User: The target is Staphylococcus aureus methionine aminopeptidase.

Target sequence: MIVKTEEELQALKEIGYICAKVRNTMQAATKPGITTKELDNIAKELFEEYGAISAPIHDENFPGQTCISVNEEVAHGIPSKRVIREGDLVNIDVSALKNGYYADTGISFVVGESDDPMKQKVCDVATMAFENAIAKVKPGTKLSNIGKAVHNTARQNDLKVIKNLTGHGVGLSLHEAPAHVLNYFDPKDKTLLTEGMVLAIEPFISSNASFVTEGKNEWAFETSDKSFVAQIEHTVIVTKDGPILTTKIEEE

Starting minibinder: RNERRRRILELMIRILTAAQREAVRRMRRADDNSDLRPFVALFEALHRAKRFARRMLKEIDEEEQ

Structure prediction before any mutation:
């Protein structure tokens, strides 16, 4: 969407805050011994408290309030009896709506310590890729500069991007125009960022694979070589005074 | 009948899965100058079609209790 009114802006900030609160609460509760279903129940309770609705359930009949992806699962992991263990690479992806306005956010992190330093490296580089991408966000610049910043950050750290998972437009629905905010540079993409444009920016940084396929279930995406993949995602409003991250909580 | 509907949907899912895997194989083989965007869009469209077919299978299962 393109934000045109103060009412729209406040609605986006409200649902953005709710999703960020859910994400942060779930991450803080992620410790060895908890199940992904127990984590998802935290989201269910908070959505009820804030009067929000899970977007995966509402829009796609997803079998969970949130997407929780562990180790070999890159995205769209189903909350289940799967037990979180020390050293797991976990992604929590939270999307919801309230009063017809959407937010989408996610984070990848390592639970405690891991024997494989690559798990933490992909998380760290995903954060750097997001920061470098957001530095390119202003009215009149090319949408493709986001993917360029993400891809260059991965390359500079001897890592890959996932090319067939993308960011997207968001705000009045979960997925809307622009259909693709790529993780790589497409020189043929002439799309410009405009004042008030609302985007989900979600770099995926991979230890080796550049593409995902569906895994064994109908939802989760995986790589063919069990690459470690990390994602950082925020809902971002393009403004002349700098990007607004609706899903970022300042000052805790 | 529901058995016929189920067989058709399962066949469609197999065909869509094969097409999706071929799209990924083509993207892996592309050189740095290739435009991947149509294949990324195709991968997403095939994923959505499979999800629709699986939802219809779930509805048949629910009808049969």
């Amino acid at each position: 969407m393109i934000v045109k009114t103060e009412e729209e802006l406040q609605a986006l900030k409200e649902i953005g805050y709710i999703c960020a609160k859910v994400r942060n609460t779930m991450q803080a509760a992620t410790k060895p011994g908890i199940t992904t279903k127990e984590l998802d129940n935290i989201a269910k309770e908070l959505f009820e408290e804030y009067g929000a609705i899970s977007a995966p359930i509402h829009d796609e009949n997803f079998p969970g309030q949130t997407c929780i992806s562990v180790n070999e699962e890159v995205a769209h992991g189903i909350p289940s009896k799967r037990v979180i263990r020390e050293g797991d690479l976990v992604n929590i992806d939270v999307s919801a709506l309230k009063n017809g306005y959407y937010a989408d956010t996610g984070i990848s992190f390592v639970v405690g310590e891991s024997d494989d330093p690559m798990k933490q490296k992909v998380c760290d580089v995903a954060t750097m890729a997001f920061e470098n991408a957001i530095a390119k966000v202003k009215p009149g610049t090319k949408l493709s500069n986001i993917g360029k910043a993400v891809h260059n950050t991965a390359r500079q750290n001897d890592l890959k991007v996932i090319k067939n998972l993308t960011g997207h437009g968001v705000g009045l629905s979960l997925h809307e125009a622009p259909a693709h905010v790529l993780n790589y540079f497409d020189p043929k993409d002439k799309t410009l960022l405009t004042e008030g444009m609302v985007l989900a920016i979600e770099p995926f940084i991979s230890s080796n694979a550049s593409f995902v396929t569906e895994g064994k279930n109908e939802w989760a995406f995986e790589t063919s070589d069990k690459s470690f993949v990390a994602q950082i995602e925020h809902t971002v409003i393009v403004t002349k005074d700098g990007p607004i991250l609706t899903t970022k909580i300042e000052e805790e | 009948r529901n058995e016929r509907r189920r067989r058709i949907l399962e066949l469609m899912i197999r065909i869509l899965t094969a097409a999706q895997r071929e799209a990924v194989r083509r993207m892996r083989r592309a050189d740095d100058n290739s435009d991947l965007r149509p294949f990324v869009a195709l991968f997403e469209a095939l994923h959505r079609a499979k999800r629709f077919a699986r939802r219809m299978l779930k509805e048949i299962d629910e009808e049969e209790q």

All structures and effects on binding here are computed, not measured.

What do the binder replacements R28Q and A41Q do?

Expert: R28 rests on the target's F211, and A41 grazes its H180. Predicted affinity is essentially unchanged, so the starting design remains the running best. Q28 keeps the F211 contact and Q41 settles against H180, but binder V24 leaves F211, perhaps offsetting any gain.

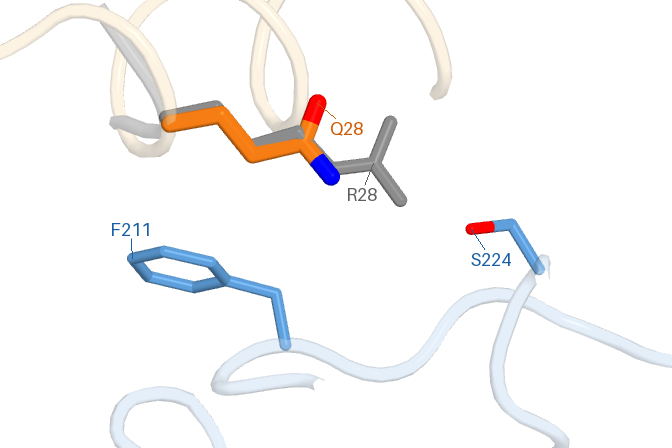
R28Q beside target F211 and S224, with the old side chain gray, the new one orange and target residues blue. These views use one predicted model apiece and draw its polar contacts as dashes; the discussion ignores those that don't recur across predictions.

User: What about V40A with R54N?

Expert: V40 sits against target N164, while R54 forms a salt bridge with target E214 and touches E218. The variant ranks far worse, with no reliable placement on the target. Lost packing, lost charge pairing or both may be responsible.

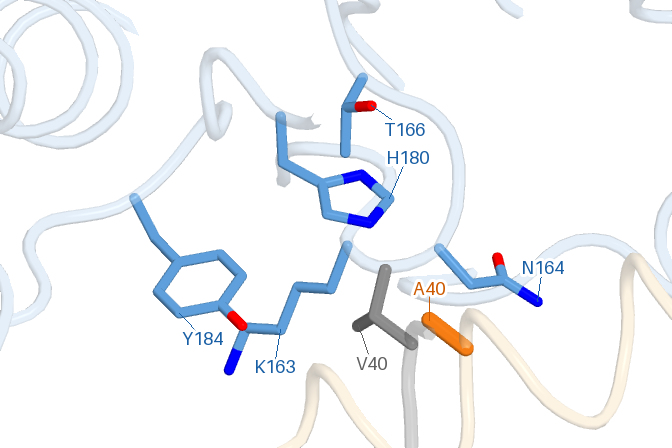
V40A among target K163, N164 and Y184.

User: And F43Y with R54Q?

Expert: F43 nestles among target N164, V212, T213 and F221, and R54 pairs with target E214. These replacements are predicted to weaken binding. Y43 hydrogen-bonds to E214 but retains only F221 as a packing partner, while Q54 hydrogen-bonds to target E218. The new bonds apparently cannot repay the lost packing and charge pairing.

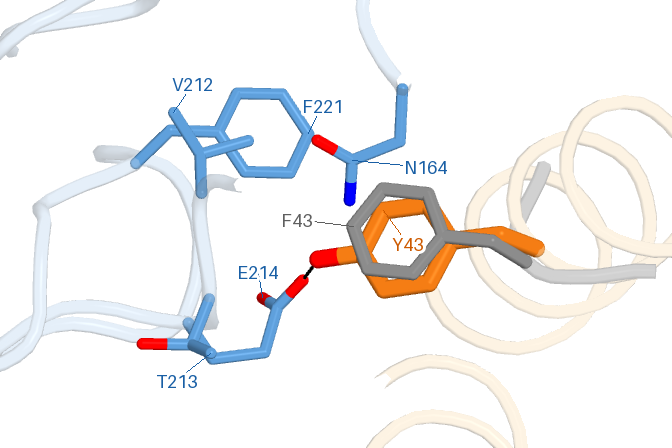
F43Y with target N164, E214 and F221.

User: How do M27I and R51Y fare?

Expert: M27, in the first helix, lies against target N164 and F211. R51, in the second, touches target W219 and forms a salt bridge with E60. Predicted affinity decreases sharply, and no dependable bound structure emerges. Branched isoleucine may fit poorly where flexible methionine lay, and tyrosine removes a charge, but their effects cannot be separated.

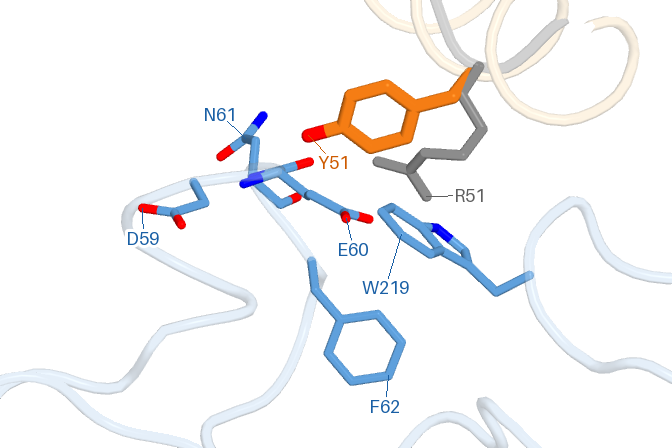
R51Y, overlaid on the earlier design's pose, near target E60 and W219.

User: What if V40A comes with K50L?

Expert: V40 contacts target N164, and K50 makes a salt bridge with target E214. This pair is expected to reduce affinity greatly, leaving the binder's placement uncertain. Both V40A variants fare badly, suggesting that valine's bulk matters, though each also removes a positive partner of E214.

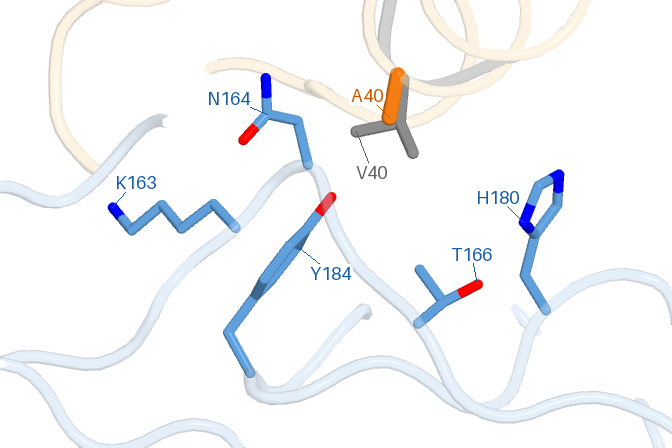
V40A near target N164, T166 and H180.

User: What happens with R28H and R55Y?

Expert: R28 leans on target F211, and R55 hydrogen-bonds to the backbone of target E60. The variant ranks worse. H28 still meets F211, whereas Y55 only brushes target N61, so the missing backbone bond is a plausible cause.

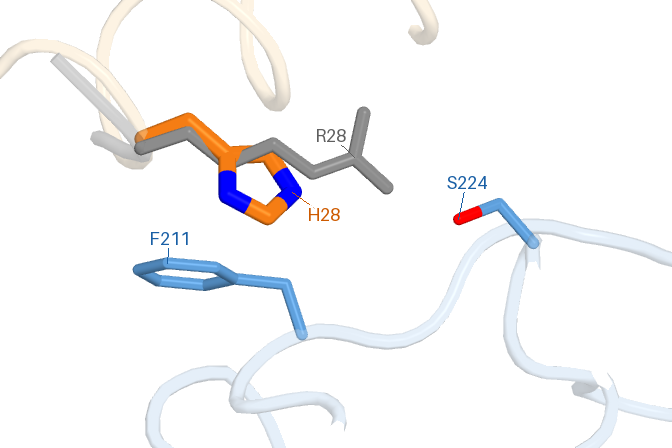
R28H beside target F211 and S224.

User: And M27Q with R28L?

Expert: Both original residues touch target F211, and M27 also reaches N164. The pair is predicted to diminish binding substantially. No trustworthy pose is available to explain why, although polar glutamine may suit the aromatic F211 less well than methionine does.

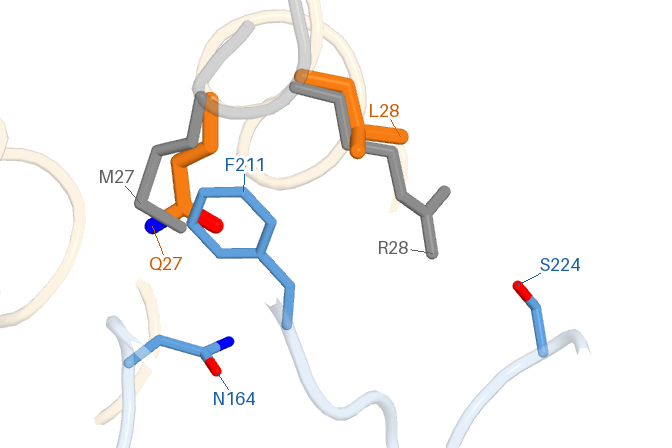
M27Q and R28L near target N164 and F211.

User: What do R37T and E44M do?

Expert: R37 forms salt bridges with target D186 and D189, and E44 hydrogen-bonds to target H180. The replacements are predicted to strengthen binding, and both enter the running best. T37 hydrogen-bonds to target Y184 and D186, while M44 lies against H180. Binder V40 also gains target Y184, and binder D35 pairs with target K188. Compact threonine may let this target loop sit closer, though methionine's packing could contribute too.

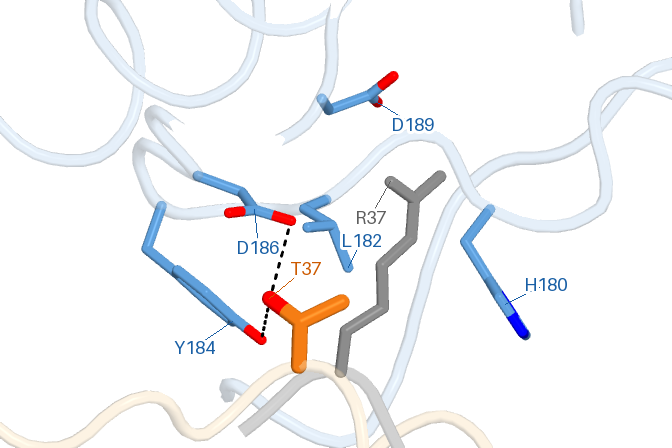
R37T with target Y184, D186 and D189.

User: From there, what about Q20H and L36F?

Expert: Q20 skims target E214, and L36 rests on target F211. The variant ranks about the same, so neither replacement is kept. H20 meets E214 and F36 lies against target K163 and Y184, but the binder shifts and its M27 loses F211. Gains and losses seem to cancel.

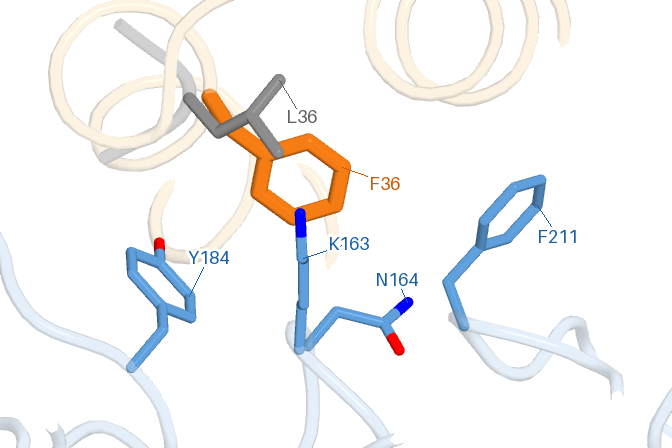
L36F among target K163, Y184 and F211.

User: How about T17S with R51G?

Expert: T17 has no lasting target contact, and R51 now rests on target W219. Predicted affinity increases, and the running best takes both replacements. S17 only grazes target E214, as G51 does target D59 and E60. Elsewhere, binder H47 gains target H76, and binder R48 hydrogen-bonds to target H175. Removing the long arginine may let the helix settle toward these histidines, but no variant isolates that effect.

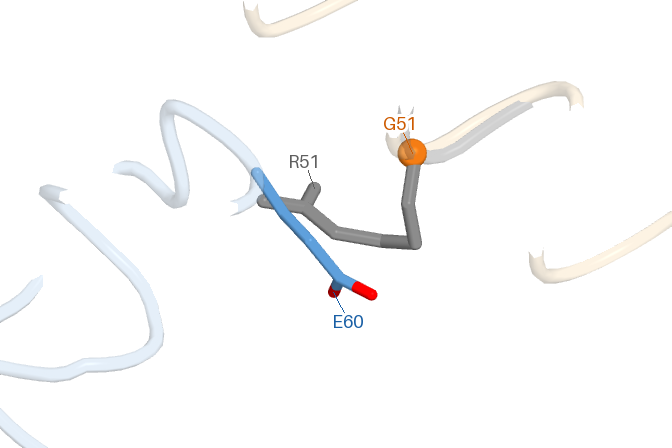
R51G near target E60, with the old binder overlaid on the new pose.

User: What follows from S34D and K58L?

Expert: S34, in the binder's loop, makes no stable target contact, and K58 touches target N61. The variant ranks worse than the running best. D34 remains unengaged and L58 keeps N61, so the contacts do not explain the decline.

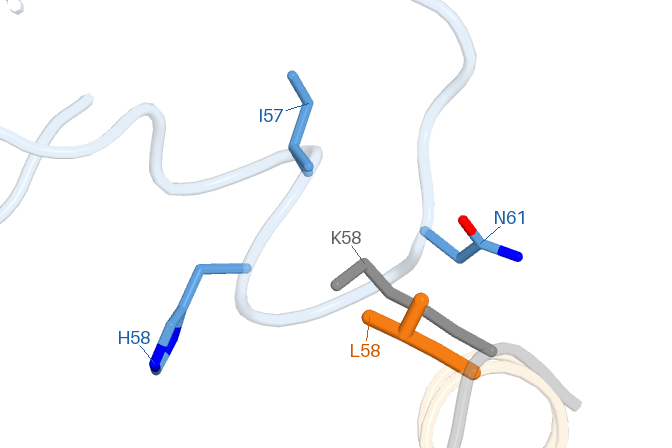
K58L beside target I57, H58 and N61.

User: And R28N with K50P?

Expert: R28 contacts target F211, while K50 pairs with target E214. Predicted affinity decreases steeply. N28 retains F211, but P50 holds nothing, and binder H47 and R54 lose contacts. Proline lacks a backbone hydrogen-bond donor, so it probably distorts the second helix besides removing the salt bridge.

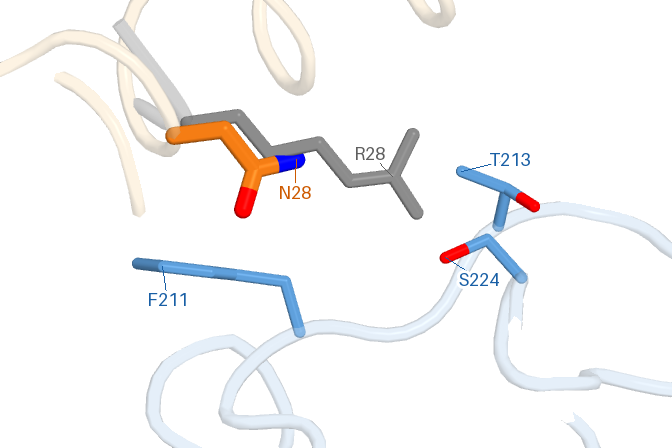
R28N near target F211 and T213.

User: What about V24L and M44Y?

Expert: V24 touches target T213, and M44 touches target H180. This variant ranks far worse. L24 keeps T213, while Y44 spreads across target N164, L165, T166 and H180, bonding to the T166 backbone. However, binder T37, V40 and H47 lose packing against target D186, K163 and H76, respectively. The added bulk may displace those neighbors.

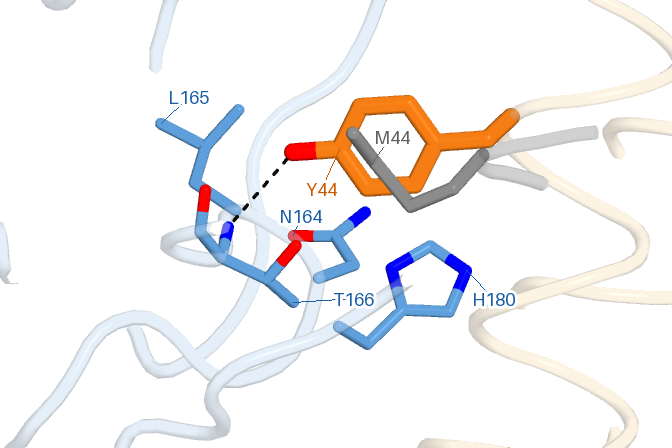
M44Y with target N164, L165, T166 and H180.

User: How does M27Q do alongside F43Y?

Expert: M27 lies against target N164 and F211, and F43 against target N164 and F221. The combination is expected to reduce affinity markedly. Both new residues keep those partners, and Q27 adds a hydrogen bond to N164, but binder D35 loses target K188 and binder H47 loses target H76. Burying polar groups may cost more than the bond returns, consistent with the earlier variants carrying either replacement.

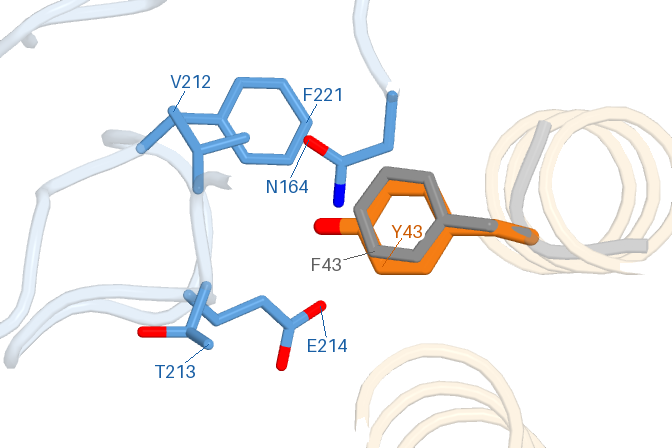
F43Y among target N164, V212 and F221.

User: What do R48N and G51N do?

Expert: R48 hydrogen-bonds to target H175, and G51 scarcely reaches target D59 and E60. The pair is predicted to weaken binding. N51 picks up target W219, but N48 has no steady partner, probably because asparagine is too short to reach H175.

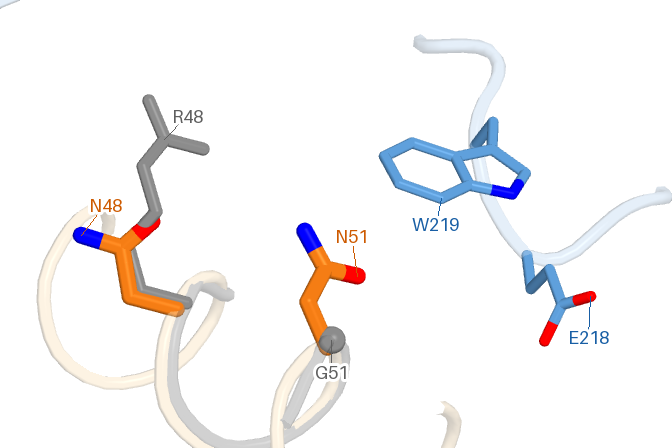
G51N and R48N with target E218 and W219, the old binder overlaid on the new pose.

User: And T37R with R54M?

Expert: T37 hydrogen-bonds to target Y184 and D186. R54 bonds to the backbone of target E218 and touches W219. Predicted affinity decreases. R37 recovers its salt bridges with target D186 and D189, yet binder V40 loses target K163 and Y184. M54 contacts E218 and W219 without the hydrogen bond. Either looser packing or that missing bond could account for the result.

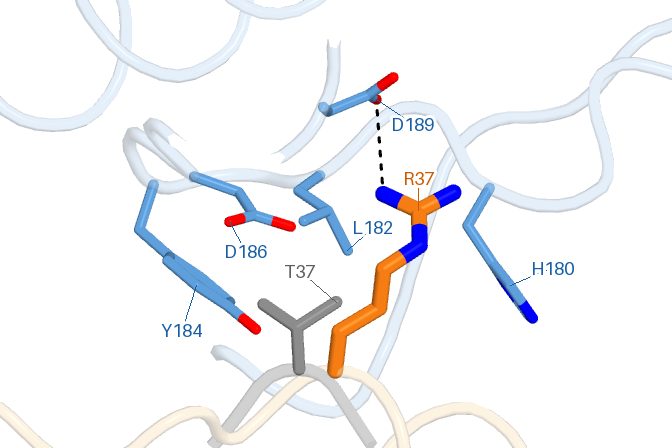
T37R near target Y184, D186 and D189.

User: What happens with R48Y and R55E?

Expert: R48 both touches and hydrogen-bonds to target H175, and R55 rests on target D59. These replacements are predicted to diminish binding greatly. Y48 keeps the contact but not the bond, and E55 only skims target I57 through N61. Repulsion from the acidic D59 and E60 is a likely contributor.

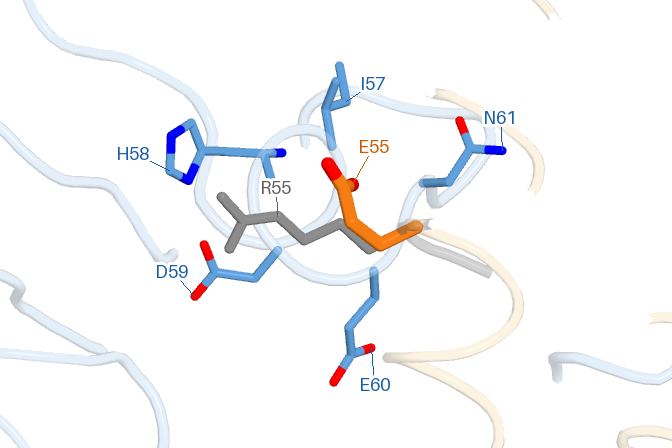
R55E facing target D59, E60 and N61.

User: Which design is best overall, and what does this target want from a binder?

Expert: The best design carries T17S, R37T, E44M and R51G. It ranks far better than the start and has a confidently predicted interface.

Final sequence: RNERRRRILELMIRILSAAQREAVRRMRRADDNSDLTPFVALFMALHRAKGFARRMLKEIDEEEQ

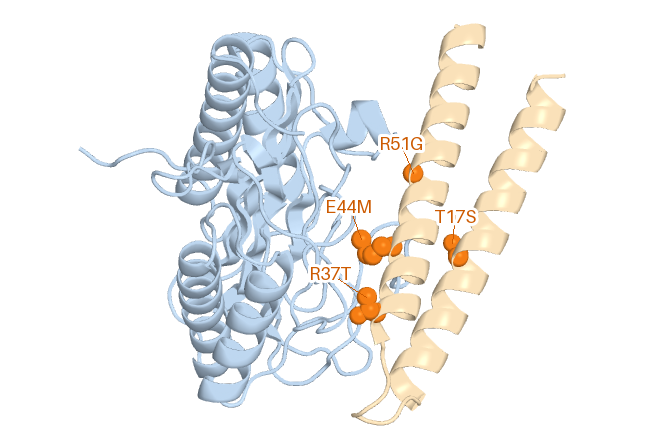
The final complex, with the target pale blue, the binder pale orange and side chains that differ from the start as orange spheres.

The predictions favor a nonpolar center of well-fitted side chains: binder M27 against target N164 and F211, V40 against target K163, N164 and Y184, F43 against target N164 and F221, and M44 against target H180. Beside it, they favor a short hydrogen-bonding residue at binder position 37 for target Y184 and D186, and minimal bulk at position 51, which may help binder H47 and R48 reach target H76 and H175.

Long, positive side chains appear to suit binder positions 48, 50, 54 and 55, the last three facing the target's acidic E214, E218 and D59. Binder position 28 keeps its contact with target F211 through several side chains.

Because the replacements come in pairs, individual preferences remain inferences. The predictions argue against added polarity at binder positions 27 and 43, shrinking 40, enlarging 24 and 44 together, proline in the second helix and negative charge at 55. They favor new contacts only when the surrounding fit is largely preserved.